# A minibinder interface with a Campylobacterales DUF2442 protein

The starting design is a 78-residue minibinder that rests two helices and a long loop against a DUF2442 domain-containing protein from Campylobacterales. Every structure and outcome described here is a computational prediction, not a measurement.

Target sequence: MMLSIIKAEYLDSYKLSIEFSDGRSGIVDLESMVKSFKPFHSLQNKNLFSKFEVDYTIRWSDELDIAPEYLYFKAFENDQNLKPLFDEWGYVA

Starting design: MSINELRRRAMRLIRRLEEEGIEISEEIYEAAREYDKFRREHSGPSGTVLELSPEERRKLYELAERLLELVEEQARRR

Modelled complex:
């Protein structure tokens, strides 16, 4: 099954509630990304951060989007059953 | 079309085929995995194309085109 974002809702701060194509849902906190990763610095403005679109993944503009795998990792990084998957993807908790 | 539009369009067609009960071919799954792996390996954790070099953009574009072509071909056969 190919991973994608089905639905996302802005909660507050830099947090999103996300439903994934595998049926799981989770909360993702993107504060570190918007503060530390240069392409996303403009999204520190919460009015801009909250105005995303969902189409396969979450995007704020055509090229300013996030890989579904990263969102999945951030939502479930504490799930020990998923550790082999995150290791395969190259993500570290 | 941009890299991201190609990828999104491919996914929309895949969802449509699945909604119609059509099994997605293994070749399409392999093409999607290749695209996703390349992007993950070169775009940093977030996966944004904004961090890619021109050469990496060209390669990722080719992978996205291949994926979309395969999905469009399967859609025409039904």
């Amino acid at each position: 099954m190919m991973l994608s974002i089905i639905k996302a809702e802005y909660l507050d701060s830099y947090k999103l509630s996300i439903e994934f194509s595998d049926g799981r849902s989770g909360i993702v906190d993107l504060e570190s990304m918007v503060k530390s990763f240069k392409p996303f610095h403009s999204l520190q403005n919460k009015n801009l951060f909250s105005k995303f679109e969902v189409d396969y993944t979450i995007r704020w503009s055509d090229e300013l989007d996030i890989a579904p795998e990263y969102l999945y990792f951030k939502a479930f990084e504490n799930d020990q059953n998923l550790k082999p998957l995150f290791d395969e993807w190259g993500y570290v908790a | 079309m941009s890299i991201n539009e190609l990828r999104r369009r491919a996914m929309r067609l895949i969802r449509r085929l699945e909604e119609e009960g059509i099994e997605i071919s293994e070749e399409i799954y392999e093409a999607a995995r290749e695209y996703d792996k390349f992007r993950r390996e070169h775009s940093g954790p977030s996966g944004t194309v904004l961090e890619l070099s021109p050469e990496e953009r060209r390669k990722l574009y080719e992978l996205a085109e291949r994926l979309l072509e395969l999905v469009e071909e399967q859609a025409r056969r039904r």

On binder helix 1, Arg8 and Arg12 pair with target Asp55, while Arg7 and Met11 lie against target Tyr56. Helix 2 contributes Arg39 and Arg40, which reach target Asp65 and Trp89, respectively. The following binder loop, including Pro45 to Glu51, covers a hydrophobic patch around target Phe37, Pro39, Phe40 and Tyr70. From helix 3, binder Arg57 forms a salt bridge with target Glu63.

Each variant edits the running best binder, initially the starting design, and is compared with it.

## Helix 2 and the adjoining loop

The combination p.Tyr29Lys, p.Arg39His, p.Arg40Val and p.Ser46Arg ranks far worse. The original residues contact target Met2, Asp65, the Trp89/Tyr91 pair and the Phe37/Phe40 pair, respectively. The variant has no reliably predicted placement on the target, so its new contacts are unknown and no single edit can be blamed.

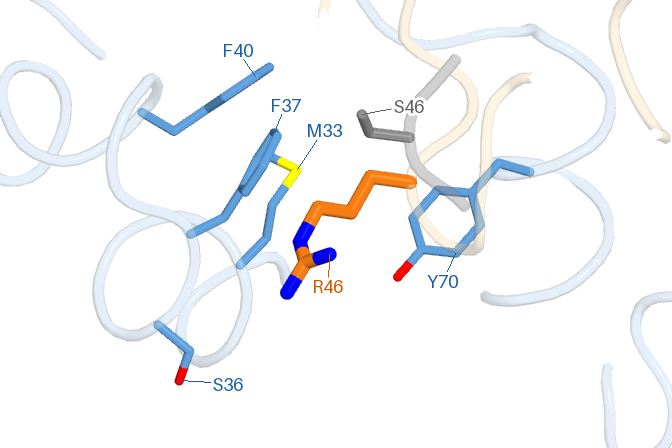
The p.Ser46Arg site, with the old side chain in gray, the new one in orange, and target residues including Phe37, Phe40 and Tyr70 in blue. Throughout, dashed lines are the polar contacts of just the one model drawn; only those that persist from model to model count as bonds in the text.

On its own, p.Ile28Gln is predicted to impair binding. Binder Ile28 only grazes target Met2, and glutamine keeps no consistent target contact. So small a contact hardly explains the result; the isoleucine may instead support the binder's own helix packing.

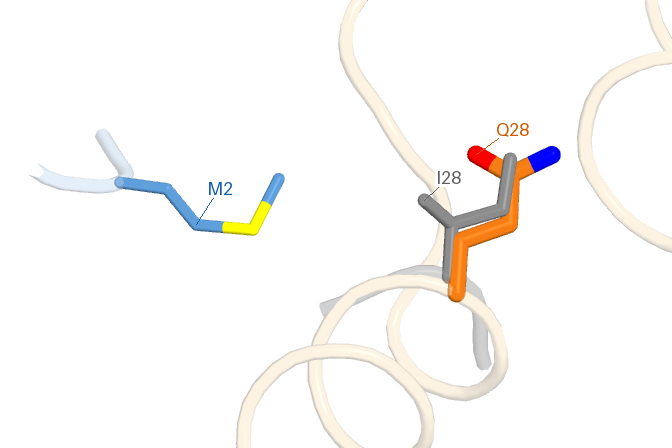
The p.Ile28Gln site beside target Met2.

## Helix 1 and the loop over the aromatic patch

With p.Arg15Glu, the ranking is essentially unchanged, and Arg15 stays. Its hydrogen bond from helix 1 to target Ser4 gives way to a marginal contact. Tolerance of a charge reversal suggests that neither this bond nor the positive charge matters much.

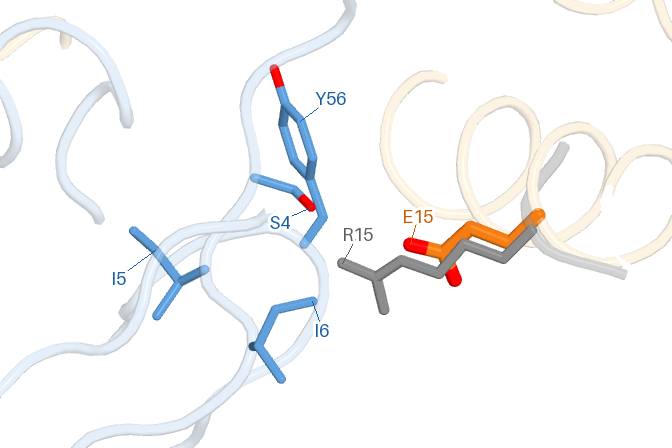
The p.Arg15Glu site with target Ser4, Ile5, Ile6 and Tyr56.

The loop edit p.Ser46Pro is predicted to stabilize the complex and joins the running best. Proline retains serine's packing against target Phe37 and Phe40 and its backbone hydrogen bond with target Ala67, while also reaching target Met33. The nonpolar ring probably suits this hydrophobic patch better than a hydroxyl does, and it may stiffen the loop in a useful shape.

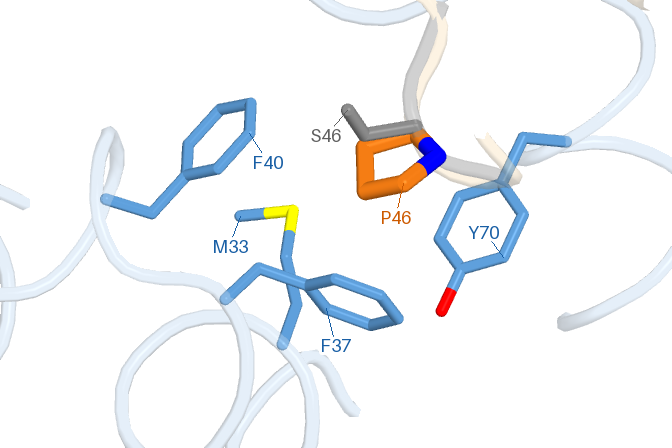
The p.Ser46Pro site among target Met33, Phe37, Phe40 and Tyr70.

Next door, p.Pro45Thr ranks worse. Threonine preserves the proline's contacts with target Tyr70 and Tyr91 and adds target Phe37, so lost contacts are not the explanation. Proline's restraint on the loop backbone may be what counts.

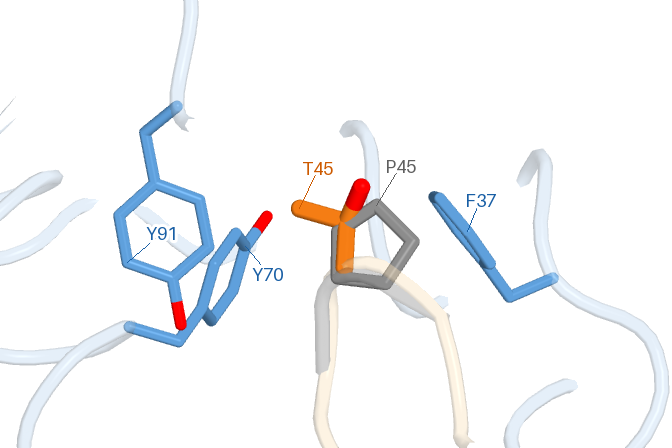
The p.Pro45Thr site with target Phe37, Tyr70 and Tyr91.

Back on helix 1, p.Arg15Lys makes no appreciable difference to predicted binding and is not kept. In the running best, binder Arg15 merely brushes target Ser4 and Ile6; lysine touches these and target Ile5 just as lightly. The position again looks peripheral.

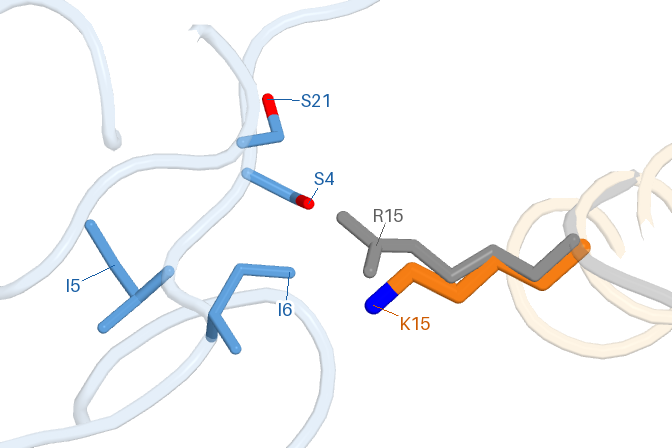
The p.Arg15Lys site near target Ser4, Ile5, Ile6 and Ser21.

The charge reversal p.Arg8Glu is predicted to destabilize the complex severely. Binder Arg8 lies against target Asp55, Tyr56 and Arg59, forming salt bridges with target Asp55 and Asp62. Glutamate retains only the packing against Asp55, where it now meets a like charge.

Hydrogen bonds from binder Ser2, Arg7 and Arg40 also disappear, and new ones from binder Asp36 and Thr48 do not compensate. This acidic site appears to favor a positive side chain despite the nearby target arginine.

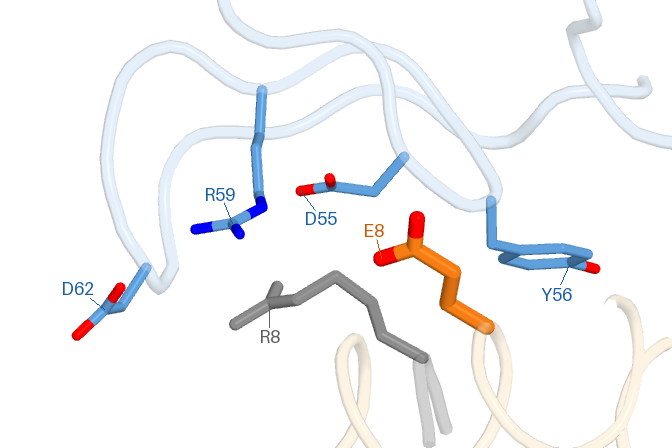
The p.Arg8Glu site with target Asp55, Tyr56, Arg59 and Asp62.

A variant carrying p.Asn4His, p.Arg8Tyr, p.Pro45Ile and p.Leu50His ranks much worse. Binder His4 preserves the hydrogen bonds to target Asp62 and Asp65, but binder Tyr8 only rests against target Asp55, without arginine's salt bridges. In the loop, Ile45 adds target Phe37, and His50 trades packing against target Glu63 and Leu64 for target Pro39 and a backbone bond with Glu63. Losing binder Arg8 is a plausible cause, though the edits cannot be separated.

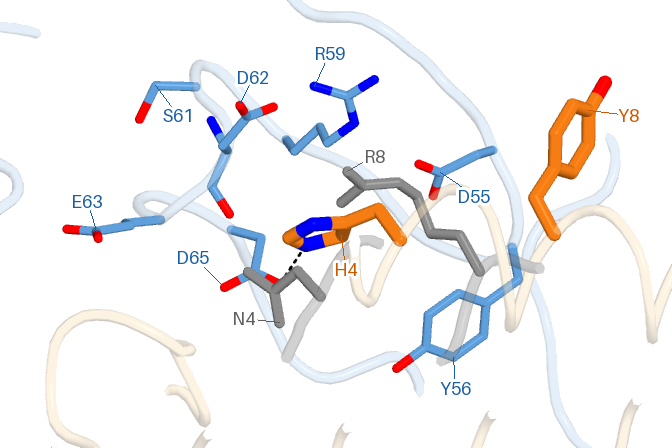
The p.Arg8Tyr and p.Asn4His sites with target Asp55, Arg59, Asp62 and Asp65.

## Around the target's acidic loop

Together, p.Leu50Thr and p.Arg57Asn are predicted to impair binding greatly. Binder Leu50 sits against target Glu63 and Leu64, whereas the smaller threonine only skims target Pro39 and Glu63. Binder Asn57, short and neutral, loses the salt bridge to that glutamate. Both edits loosen contact with the same stretch of target, and either could be responsible.

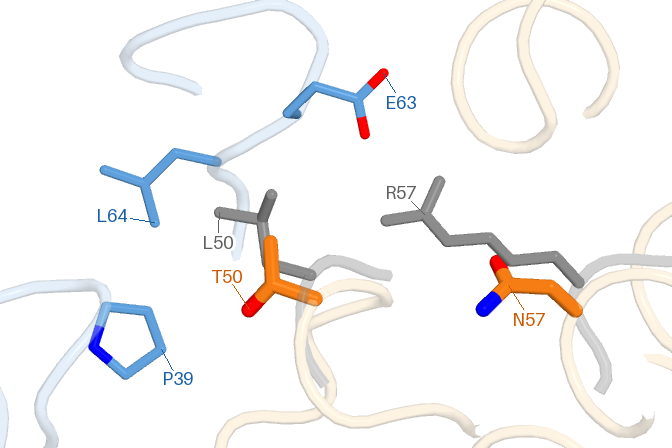
The p.Leu50Thr and p.Arg57Asn sites with target Pro39, Glu63 and Leu64.

Pairing p.Met11His with p.Thr48Asn gives a design that ranks better, and both edits are carried forward. Binder Asn48 gives up target Pro39 but keeps target Phe40 and the hydrogen bond to the backbone of target Glu63, adding another to the backbone of target Asp65. On helix 1, His11 stays against target Tyr56 but loses methionine's contacts with target Met2 and Ser4. Binder Arg7 also loses its hydrogen bond to target Tyr56.

The asparagine amide may fasten the two loops together well enough to outweigh these losses, but neither edit is tested alone.

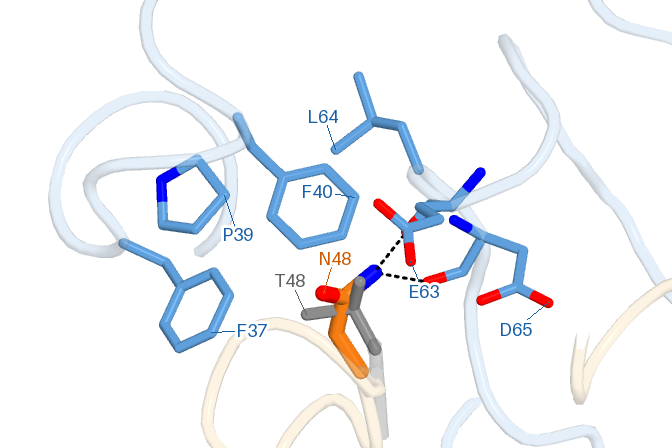
The p.Thr48Asn site with target Pro39, Phe40, Glu63 and Asp65.

The set p.Ser2Val, p.Asn4Pro, p.Ser43Gly and p.Glu51Met is predicted to improve binding and becomes part of the running best. Near the binder's N terminus, hydrogen bonds to target Asp62 and Asp65 give way to packing: Val2 meets target Asp62 and Glu63, and Pro4 meets target Glu63. Binder Met51 settles against target Phe37 and Pro39, where glutamate scarcely reaches the proline. Binder position 43 has no persistent target contact before or after.

Elsewhere, binder Arg7 and Arg8 regain contacts with target Tyr56, Arg8 swaps its salt bridge with target Asp62 for a bond to that residue's backbone, and binder Arg39 loses its salt bridge with target Asp65. Methionine is a natural match for the hydrophobic patch, but the gain belongs to the whole set.

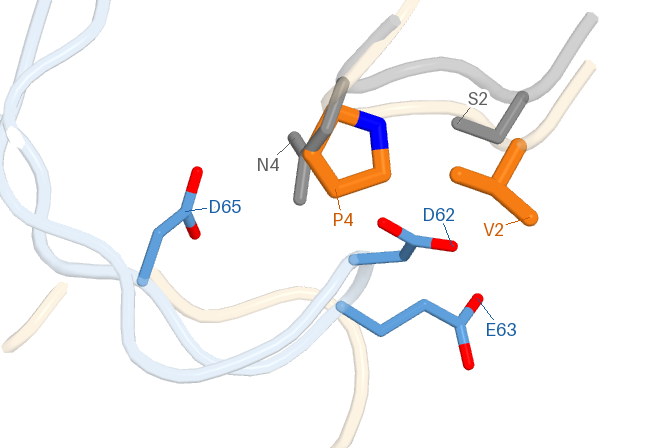
The p.Asn4Pro and p.Ser2Val sites with target Asp62, Glu63 and Asp65.

## The binder loop, flanking helices and N terminus

Combining p.Ile28Gln, p.Leu50Pro, p.Met51Tyr and p.Arg57Val is predicted to destabilize the complex strongly. Binder Pro50 loses leucine's packing against target Pro39 and Glu63, Tyr51 keeps target Pro39 but not Phe37, and Val57 cannot pair with target Glu63. Binder Gln28, already unfavorable alone, again leaves target Met2. The unedited binder Arg39 also shifts from target Tyr56, Ala67 and Glu69 back to Asp65, so the cost may be spread over several sites.

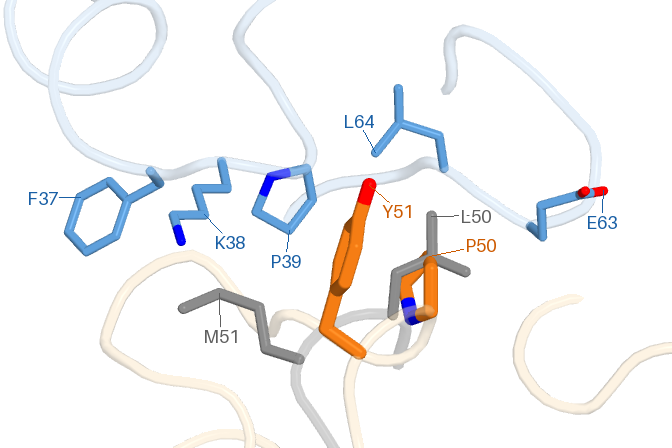
The p.Met51Tyr and p.Leu50Pro sites with target Phe37, Pro39, Glu63 and Leu64.

With p.Val2Arg, p.Arg39Phe, p.Pro46Trp and p.Asn48Lys, the design ranks far worse. No dependable bound arrangement emerges, so only the old contacts can be described. These include binder Arg39's salt bridge with target Glu69, Pro46's fit in the aromatic patch and Asn48's bonds to the target backbone. Tryptophan may be too bulky for the proline's site, though this variant cannot establish that.

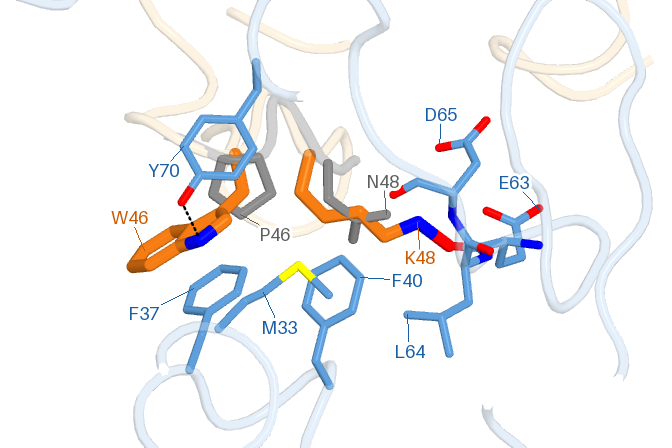
The p.Pro46Trp and p.Asn48Lys sites with target Met33, Phe37, Phe40, Glu63 and Asp65.

The loop edits p.Pro45Ile and p.Leu50Phe are jointly predicted to impair binding. Binder Ile45 keeps target Phe37 and Tyr70, but its backbone no longer bonds to target Tyr91, and binder Pro46 loses target Tyr70. Binder Phe50 retains leucine's contacts and adds target Leu64. The result fits a role for Pro45 in shaping the loop, although the phenylalanine may also contribute.

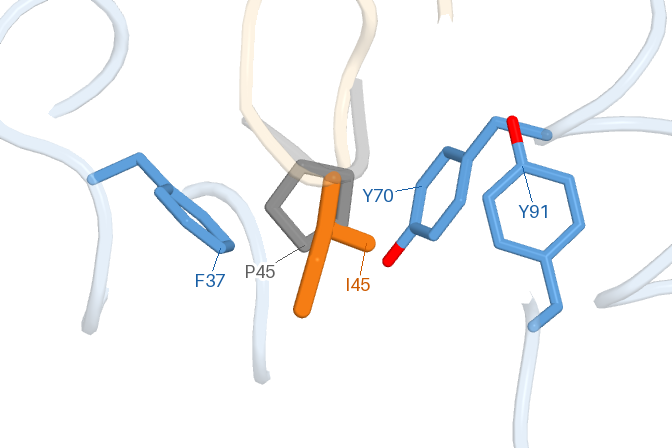
The p.Pro45Ile site with target Phe37, Tyr70 and Tyr91.

The reversion p.Val2Ser ranks about level with the running best, which keeps valine. Serine replaces packing against target Asp62 and Glu63 with a hydrogen bond to Asp62, and binder Arg8 recovers its salt bridge to that aspartate. The two arrangements seem interchangeable, suggesting that valine is not essential to the earlier gain.

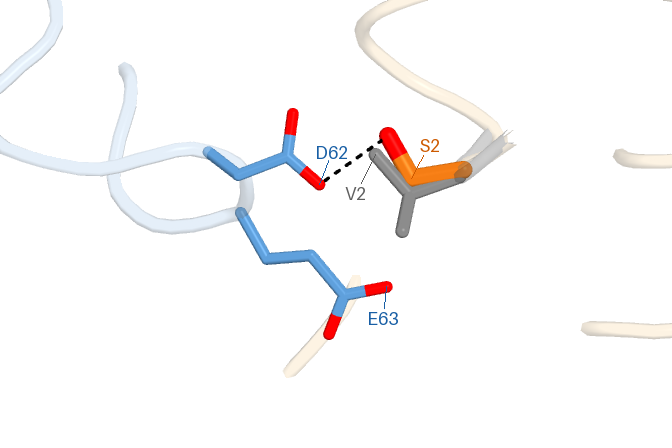
The p.Val2Ser site beside target Asp62 and Glu63.

A variant with p.Ile28Val, p.Arg40Met, p.Leu50Val and p.Arg57Lys ranks worse. Binder Met40 preserves packing against target Glu69, Trp89 and Tyr91, but lacks arginine's salt bridge to Glu69 and hydrogen bond to the Trp89 backbone. Binder Val50 keeps only target Pro39, while Val28 and Lys57 make no lasting target contact. Lysine's failure to hold target Glu63 hints that reach matters as well as charge, though no edit is isolated.

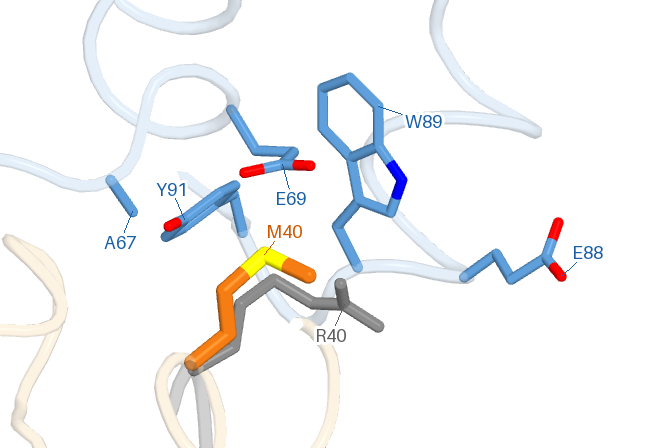
The p.Arg40Met site with target Glu69, Trp89 and Tyr91.

## The whole interface

The overall best design carries p.Ser2Val, p.Asn4Pro, p.Met11His, p.Ser43Gly, p.Ser46Pro, p.Thr48Asn and p.Glu51Met. It ranks far better than the start, and its interface is confidently predicted.

Final design: MVIPELRRRAHRLIRRLEEEGIEISEEIYEAAREYDKFRREHGGPPGNVLMLSPEERRKLYELAERLLELVEEQARRR

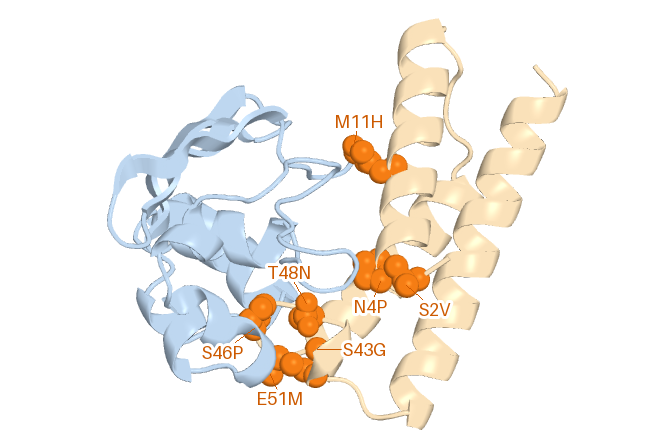
The final complex, with the target in pale blue, the binder in pale orange and side chains that differ from the start as orange spheres.

The predictions favor a rigid, compact, nonpolar loop over target Met33, Phe37, Phe40 and Tyr70, with single edits supporting proline at binder positions 45 and 46. Combined edits suggest an amide at binder position 48 to bond with the target backbone, and leucine at 50 and methionine at 51 to cover target Pro39.

Against the acidic surface, they favor arginine: most clearly at binder position 8, beside target Asp55, and more tentatively at 39 and 40, facing target Glu69, and at 57, facing target Glu63. Binder position 28 fares best as isoleucine despite its marginal contact. Binder position 2 accepts serine or valine, and 15 tolerates either charge.

The changes to avoid, on these predictions, are a negative charge at binder position 8, glutamine at 28 and loss of proline at 45. Less certainly, they also argue against bulky residues at 46, smaller ones at 50 and replacing the arginines at 39, 40 and 57.